The target is ribosome-binding factor A from Pseudomonadota, a bacterial protein that assists maturation of the small ribosomal subunit. The site spans the strands of its β-sheet, the neighbouring helices and the N-terminal loop, and the binder is a 115-residue nanobody.

Target sequence: MDYENTSKPLTQRQLKAGENLKKIIANIFIKDQIVLPDISTRNITITEVRVSPDLRHAIVYFIPLSGDKSEIAFKTLNQFSYEVKKRVKSSWSAKFLPDLRFVLDKSFDYAENIEKLISTNLEPK

Starting nanobody: QLQLVESGGGLVQAGGSMRLSCAASRNIKDNDMGWHRQAPGKQRELVAKIDFFGTDYADSVKGRFTISRDNTKNTVYLQMNSLKVEDTAVYYCAAYDYLDQKLYWGQGTQVTVSS

The predicted pose of the binder on its target:
């Protein structure tokens, strides 16, 4: 057991609910379907969603486009998590809509990801 | 920045009960909280944790120990029942902060179970 998101293996129901929720939240963010103070949701990438066994709670892993925006994004997303949940409800077809907690994805390598984006646009690998 | 202070430890006879408390210096609603213990000559081990999804316990304490929290008091508890001599250790409160991704520790409280 540990303090992070890896204390137990996920069931197929949890995995499918997580993938569906990830797609919906990512779409809301990319299309500016919710406006939050001090951040632009277009600059936030949803990397993973893990749903509790009873499907009532979800941890939403994200990275901001710029690492120096991590603290403000973390605070704002969690302060307004209910507003994000309300927007998800209009696209959510299942019986239960989980409560959301947003967590920075520390497993993501900003330097490697930025290098890939620059390489695609500026020079070959 | 996050300070944790344990209390409630002491001497107890085997079979007895004890409740530990951990007071935090600020709001811990969004933190994962846990209790660890370290017996003499042994490595510190996680005993119980409470996070966004719920609670989890080490196999050695399941059914005997209960972790709980009161977010209005910024306090985490460990109720320890059916205590065994093997439960003798220094017990530490820990908090994991997802923003800075650090584990914060209290100073510990001694629990001694006599036969």

Numbering is sequential along each chain and follows no antibody scheme. All structures and effects are computational predictions, unconfirmed by experiment. Each mutant is compared with the parent sequence, the best design up to that point.

The first mutant carries Y98→F in the binder's CDR3, and the predicted outcome is essentially no change in affinity. Tyrosine rests against target F74 and V103, and phenylalanine keeps both while also reaching N78 and R101. The hydroxyl appears dispensable, but the parent sequence keeps Y98.

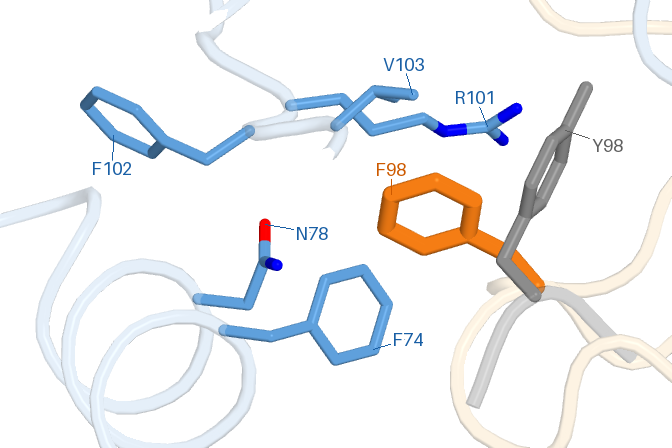
Y98→F beside target F74, N78, R101 and V103, with the old binder overlaid on the new pose, the old side chain gray, the new one orange and target residues blue. In every panel, a dashed line is a polar contact in that particular model; a bond that most other predictions lack is treated as absent in the text.

Y98→S is predicted to make the binder less potent at binding the target. The mutant cannot be placed with confidence and is dropped. Serine is probably too small to cover target F74 and V103 as either ring does.

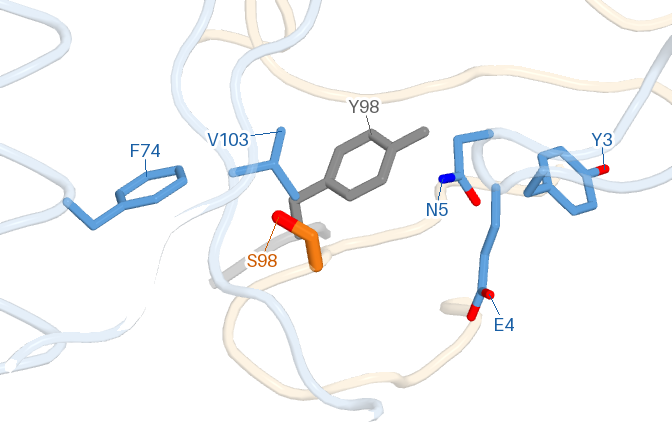
Y98→S overlaid on the parent pose, with target Y3, F74 and V103.

Under D56→M in CDR2, predicted affinity goes up. Aspartate touches target M1, whereas methionine lies against T6. Binder L46 and K49 also release M1, while K49 gains target Y3 and binder Y96 gains target D2. A flexible, uncharged side chain may suit the acidic N-terminal loop better than another carboxylate. M56 is carried forward.

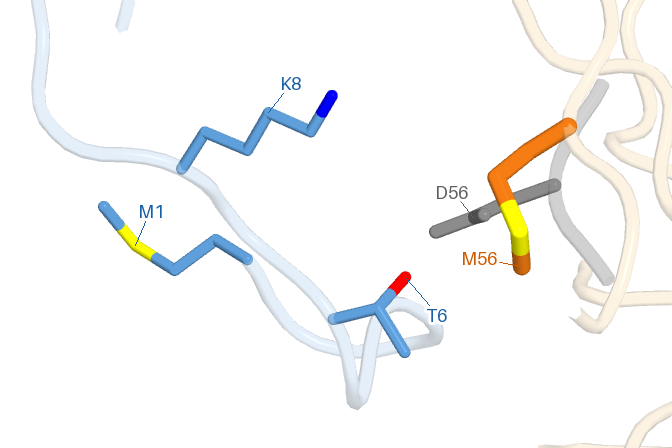
D56→M with target M1, T6 and K8.

The expected effect of D30→Y in CDR1 on affinity is detrimental. Aspartate only grazes target R101, and the tyrosine mutant has no reliable binding mode, so the contacts do not explain the loss. The parent sequence is unchanged.

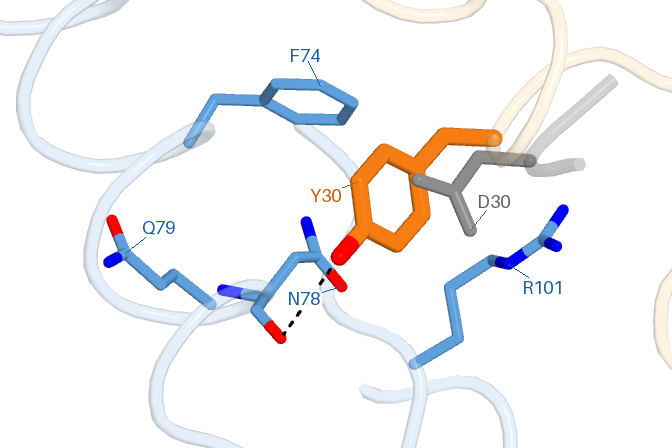
D30→Y with target F74, N78, Q79 and R101.

For F53→I in CDR2 together with L103→V in CDR3, the computed verdict is a large loss. In the parent, F53 spreads over target R50, V51, S52, H57 and I59, and L103 meets target Y3. The mutant yields no dependable complex and is discarded. Both replacements remove nonpolar surface, but their effects cannot be separated.

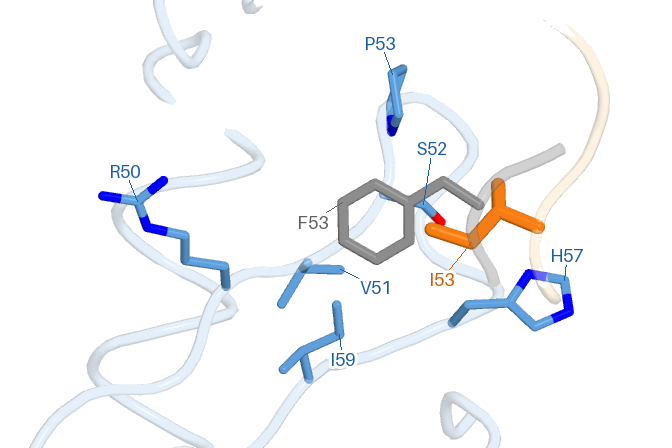
F53→I overlaid on the parent pose, with target R50, V51, S52, H57 and I59.

With Y98→H installed, the nanobody is predicted to be a superior binder. Histidine retains target F74 and V103, gives up R101 and forms a hydrogen bond to S107. The pose shifts: binder H36 trades its hydrogen bond with target Y3 for one with Y110 and touches I114, and binder K49 also reaches Y110. Binder D32 and Y96 lose target Y3 and D2, respectively. A compact ring with polar nitrogens may combine packing and hydrogen bonding better than tyrosine, phenylalanine or serine, although the wider rearrangement could contribute. H98 enters the parent sequence.

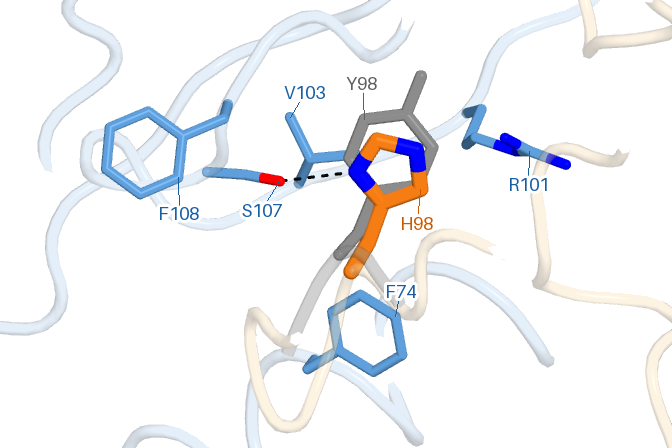
Y98→H with target F74, R101, V103 and S107, the old binder overlaid on the new pose.

The next mutant carries F52→L in CDR2, with a large predicted loss of affinity. Phenylalanine bridges target strands at H57, A58, D99, L100 and R101, while the leucine mutant has no credible placement. Hydrophobicity alone seems insufficient, perhaps because a flat ring fits better against histidine and arginine. F52 stays.

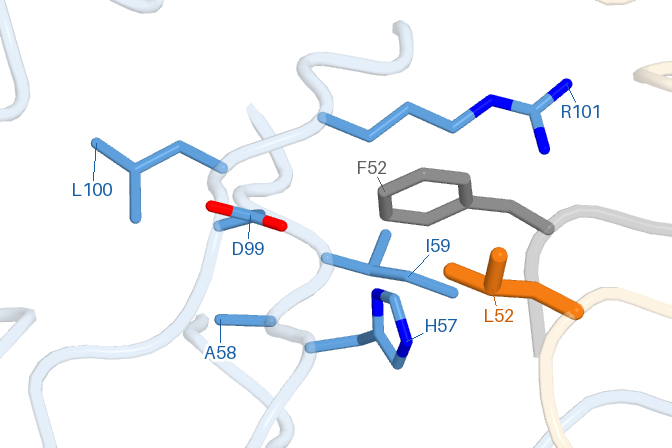
F52→L with target H57, A58, D99, L100 and R101.

D30→Y, tried again on the present parent, is expected to render the binder more potent. Where aspartate only brushes target R101, tyrosine lies against both R101 and N78. The pose shifts again, and the contacts of binder H36 and K49 with the target's Y110 and I114 region disappear. The only sequence difference from the earlier attempt is H98, so the value of Y30 evidently depends on position 98. Y30 is adopted.

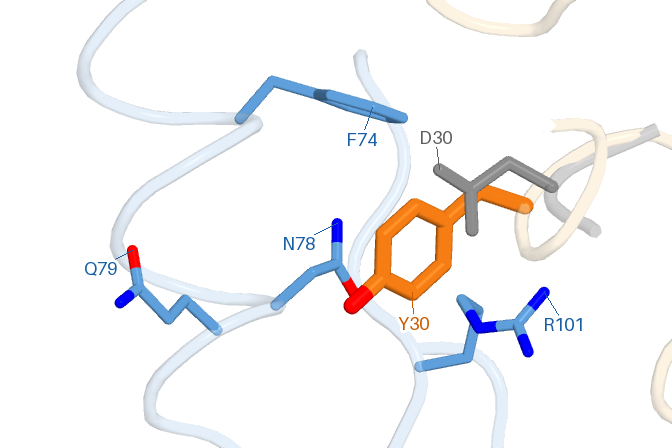
D30→Y with target N78 and R101, along with F74 and Q79.

Under M56→R, modelled affinity falls steeply. Methionine has no persistent target contact in this parent, so no lost contact explains why the mutant cannot be positioned reliably. Since aspartate also fares worse than methionine, charge of either sign may be unwelcome here. M56 is retained.

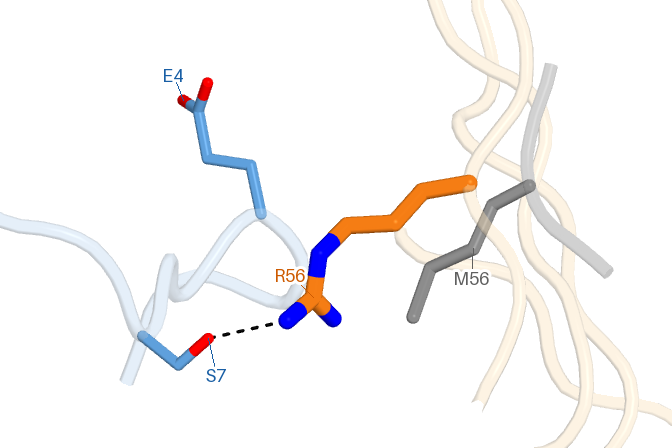
M56→R with target E4 and S7.

The predicted effect on affinity of H98→Y with Q101→R, both in CDR3, is strongly detrimental. The parent's H98 contacts target F74 and V103 and its Q101 contacts target K106, but the mutant finds no convincing pose and is set aside. It recreates the Y30 and Y98 pairing that fared poorly before. Arginine may also be repelled by K106, and neither replacement can be blamed alone.

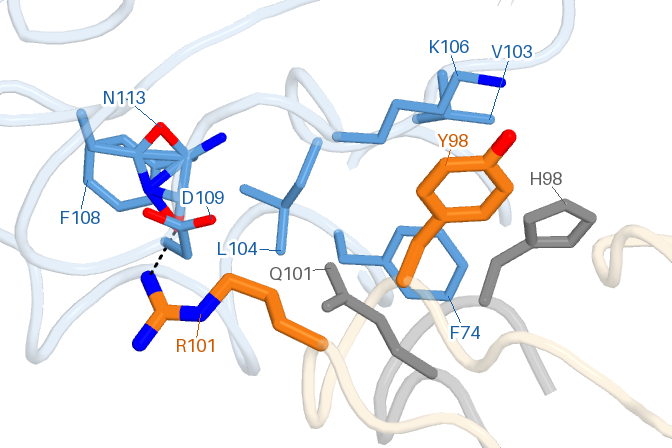
H98→Y and Q101→R with target F74, V103, L104, K106 and D109.

For F52→M, the verdict is a large loss of predicted affinity. The phenylalanine contacts around target H57 and R101 give way to a complex too uncertain to interpret. Like leucine, methionine is nonpolar but lacks a ring, which strengthens the inference that this patch prefers an aromatic face. The parent keeps F52.

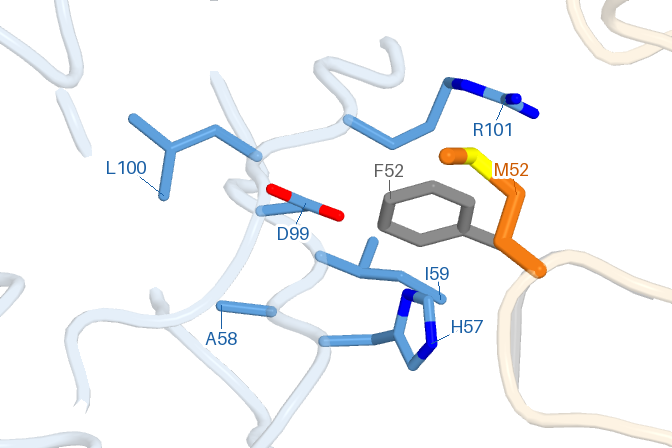
F52→M overlaid on the parent pose, with target H57, A58, D99, L100 and R101.

With K29→E in CDR1 and Q101→H in CDR3 installed, the nanobody is expected to bind more tightly. Position 29 only skims target R101 before and after, though glutamate may complement its charge at a distance. H101 keeps glutamine's contact with target K106, adds L104 and D109, and hydrogen bonds to the L104 backbone. Binder Y96 also regains target D2. The visible changes centre on H101, but no mutant isolates either replacement, and both are carried forward.

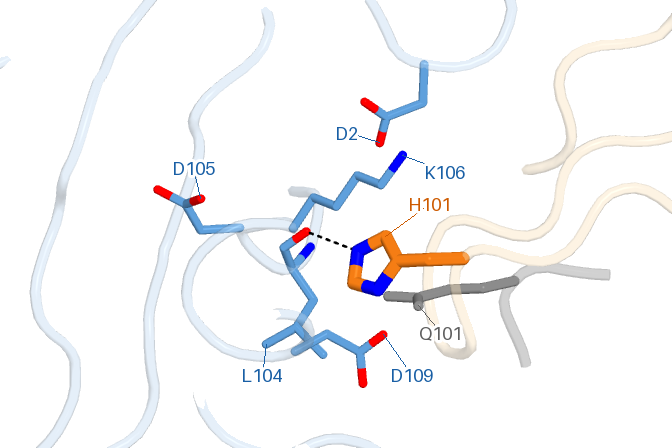
Q101→H with target L104, D105, K106 and D109.

For the Y30→A mutant, the predicted outcome is a large loss of affinity. In the parent, tyrosine now spans target F74, N78 and R101, linking a helix to the sheet. A methyl group probably cannot reach across that gap, and no trustworthy complex emerges. Y30 remains.

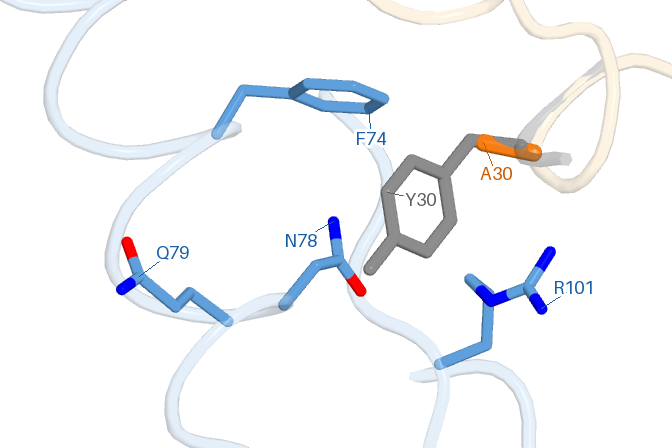
Y30→A overlaid on the parent pose, with target F74, N78, Q79 and R101.

F53→T is predicted to leave the binder less potent than the parent sequence. Threonine still touches target S52, H57 and I59 but loses R50, V51 and A58. The smaller, more polar side chain covers less of the sheet, which plausibly accounts for the loss. It is not kept.

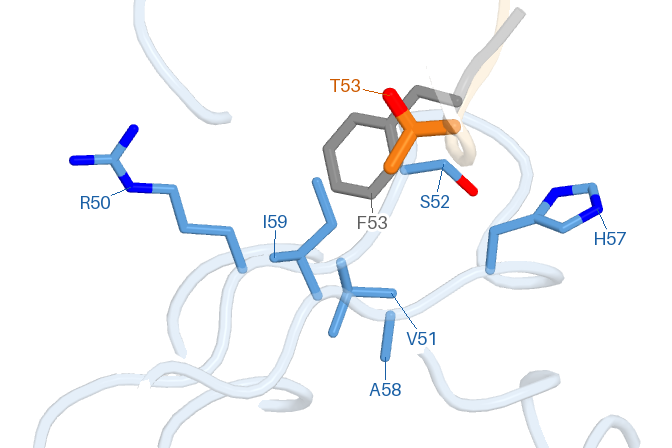
F53→T with target R50, V51, S52, H57, A58 and I59.

Under G34→A in CDR1, computed affinity goes down. Glycine makes only glancing contact with target Y3. Alanine sits against that residue, but binder D32 loses its own contact with it. The added methyl may nudge Y3 from a better position, so a new contact need not be a gain. G34 stays.

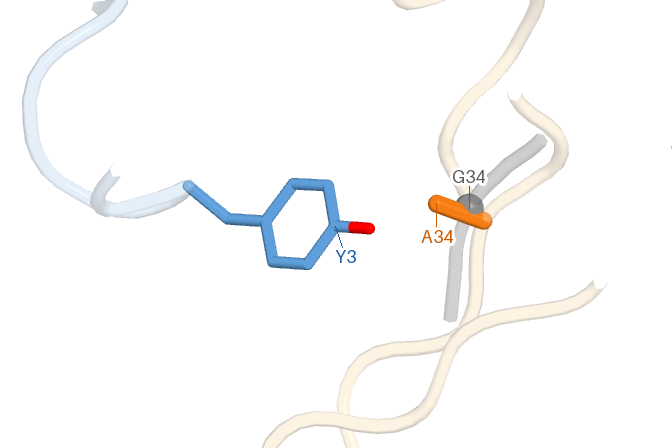
G34→A with target Y3.

The expected effect of G34→I on affinity is severely detrimental. The pose shifts, leaving isoleucine in marginal contact with target I114. Binder D32 and H36 both lose target Y3, including the H36 hydrogen bond. The binder's framework residue R44 gains target I118 and L122, with a hydrogen bond to the I118 backbone, but this does not compensate. The penalty grows from alanine to isoleucine, suggesting that glycine leaves room for Y3. The mutant is rejected.

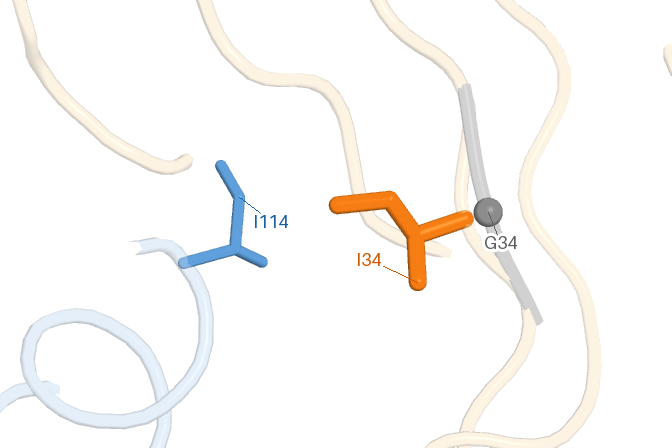
G34→I with target I114, the old binder overlaid on the new pose.

For M56→Q in CDR2 combined with Y96→R in CDR3, the computed verdict is a large loss. In the parent, M56 meets target T6 and Y96 lies along target D2 and Y3, whereas the mutant has no well-defined pose. Both replacements put more polar groups against the N-terminal loop and may disrupt its packing, but their separate contributions are unknown. Neither is retained.

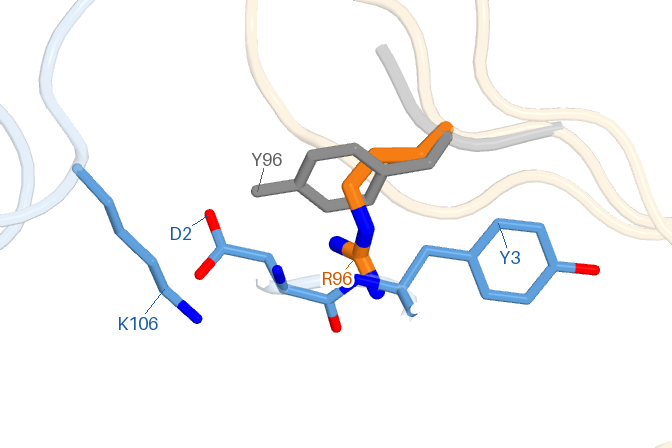
Y96→R overlaid on the parent pose, with target D2, Y3 and K106.

The best design overall carries K29→E, D30→Y, D56→M, Y98→H and Q101→H. It is predicted to bind far better than the starting nanobody, and its interface is modelled with confidence.

Final nanobody: QLQLVESGGGLVQAGGSMRLSCAASRNIEYNDMGWHRQAPGKQRELVAKIDFFGTMYADSVKGRFTISRDNTKNTVYLQMNSLKVEDTAVYYCAAYDHLDHKLYWGQGTQVTVSS

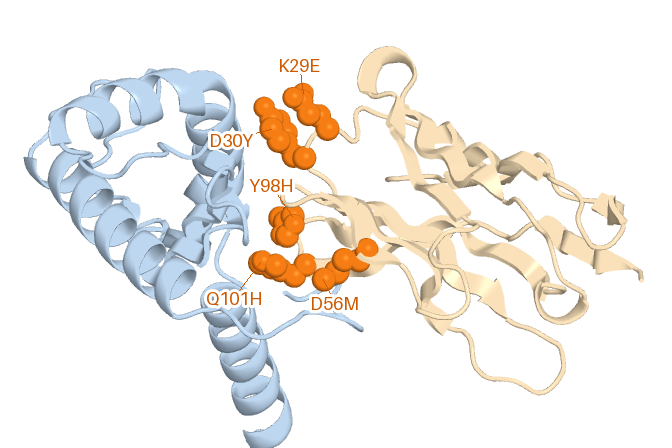
The whole final complex, with the target pale blue, the binder pale orange and the side chains that differ from the start as orange spheres.

Against this target, the predictions favor rings laid across the sheet and the adjacent helix. Binder F52 and F53 cover the strands around target H57, while binder Y30, H98 and L99 gather around target F74. Histidine is the preferred ring at position 98, and Y30 helps alongside H98 but not Y98. Binder H101 extends the interface to target L104, K106 and D109, although its benefit is seen only together with E29.

At the target's N-terminal loop, the predictions favor keeping Y3 surrounded by binder D32, H36, K49, Y96 and L103, with hydrogen bonds from H36 and K49, glycine at position 34 and methionine at 56. They disfavor nonaromatic substitutes at 52 and 53, small side chains at 30 and 98, added bulk at 34 and a charged residue at 56.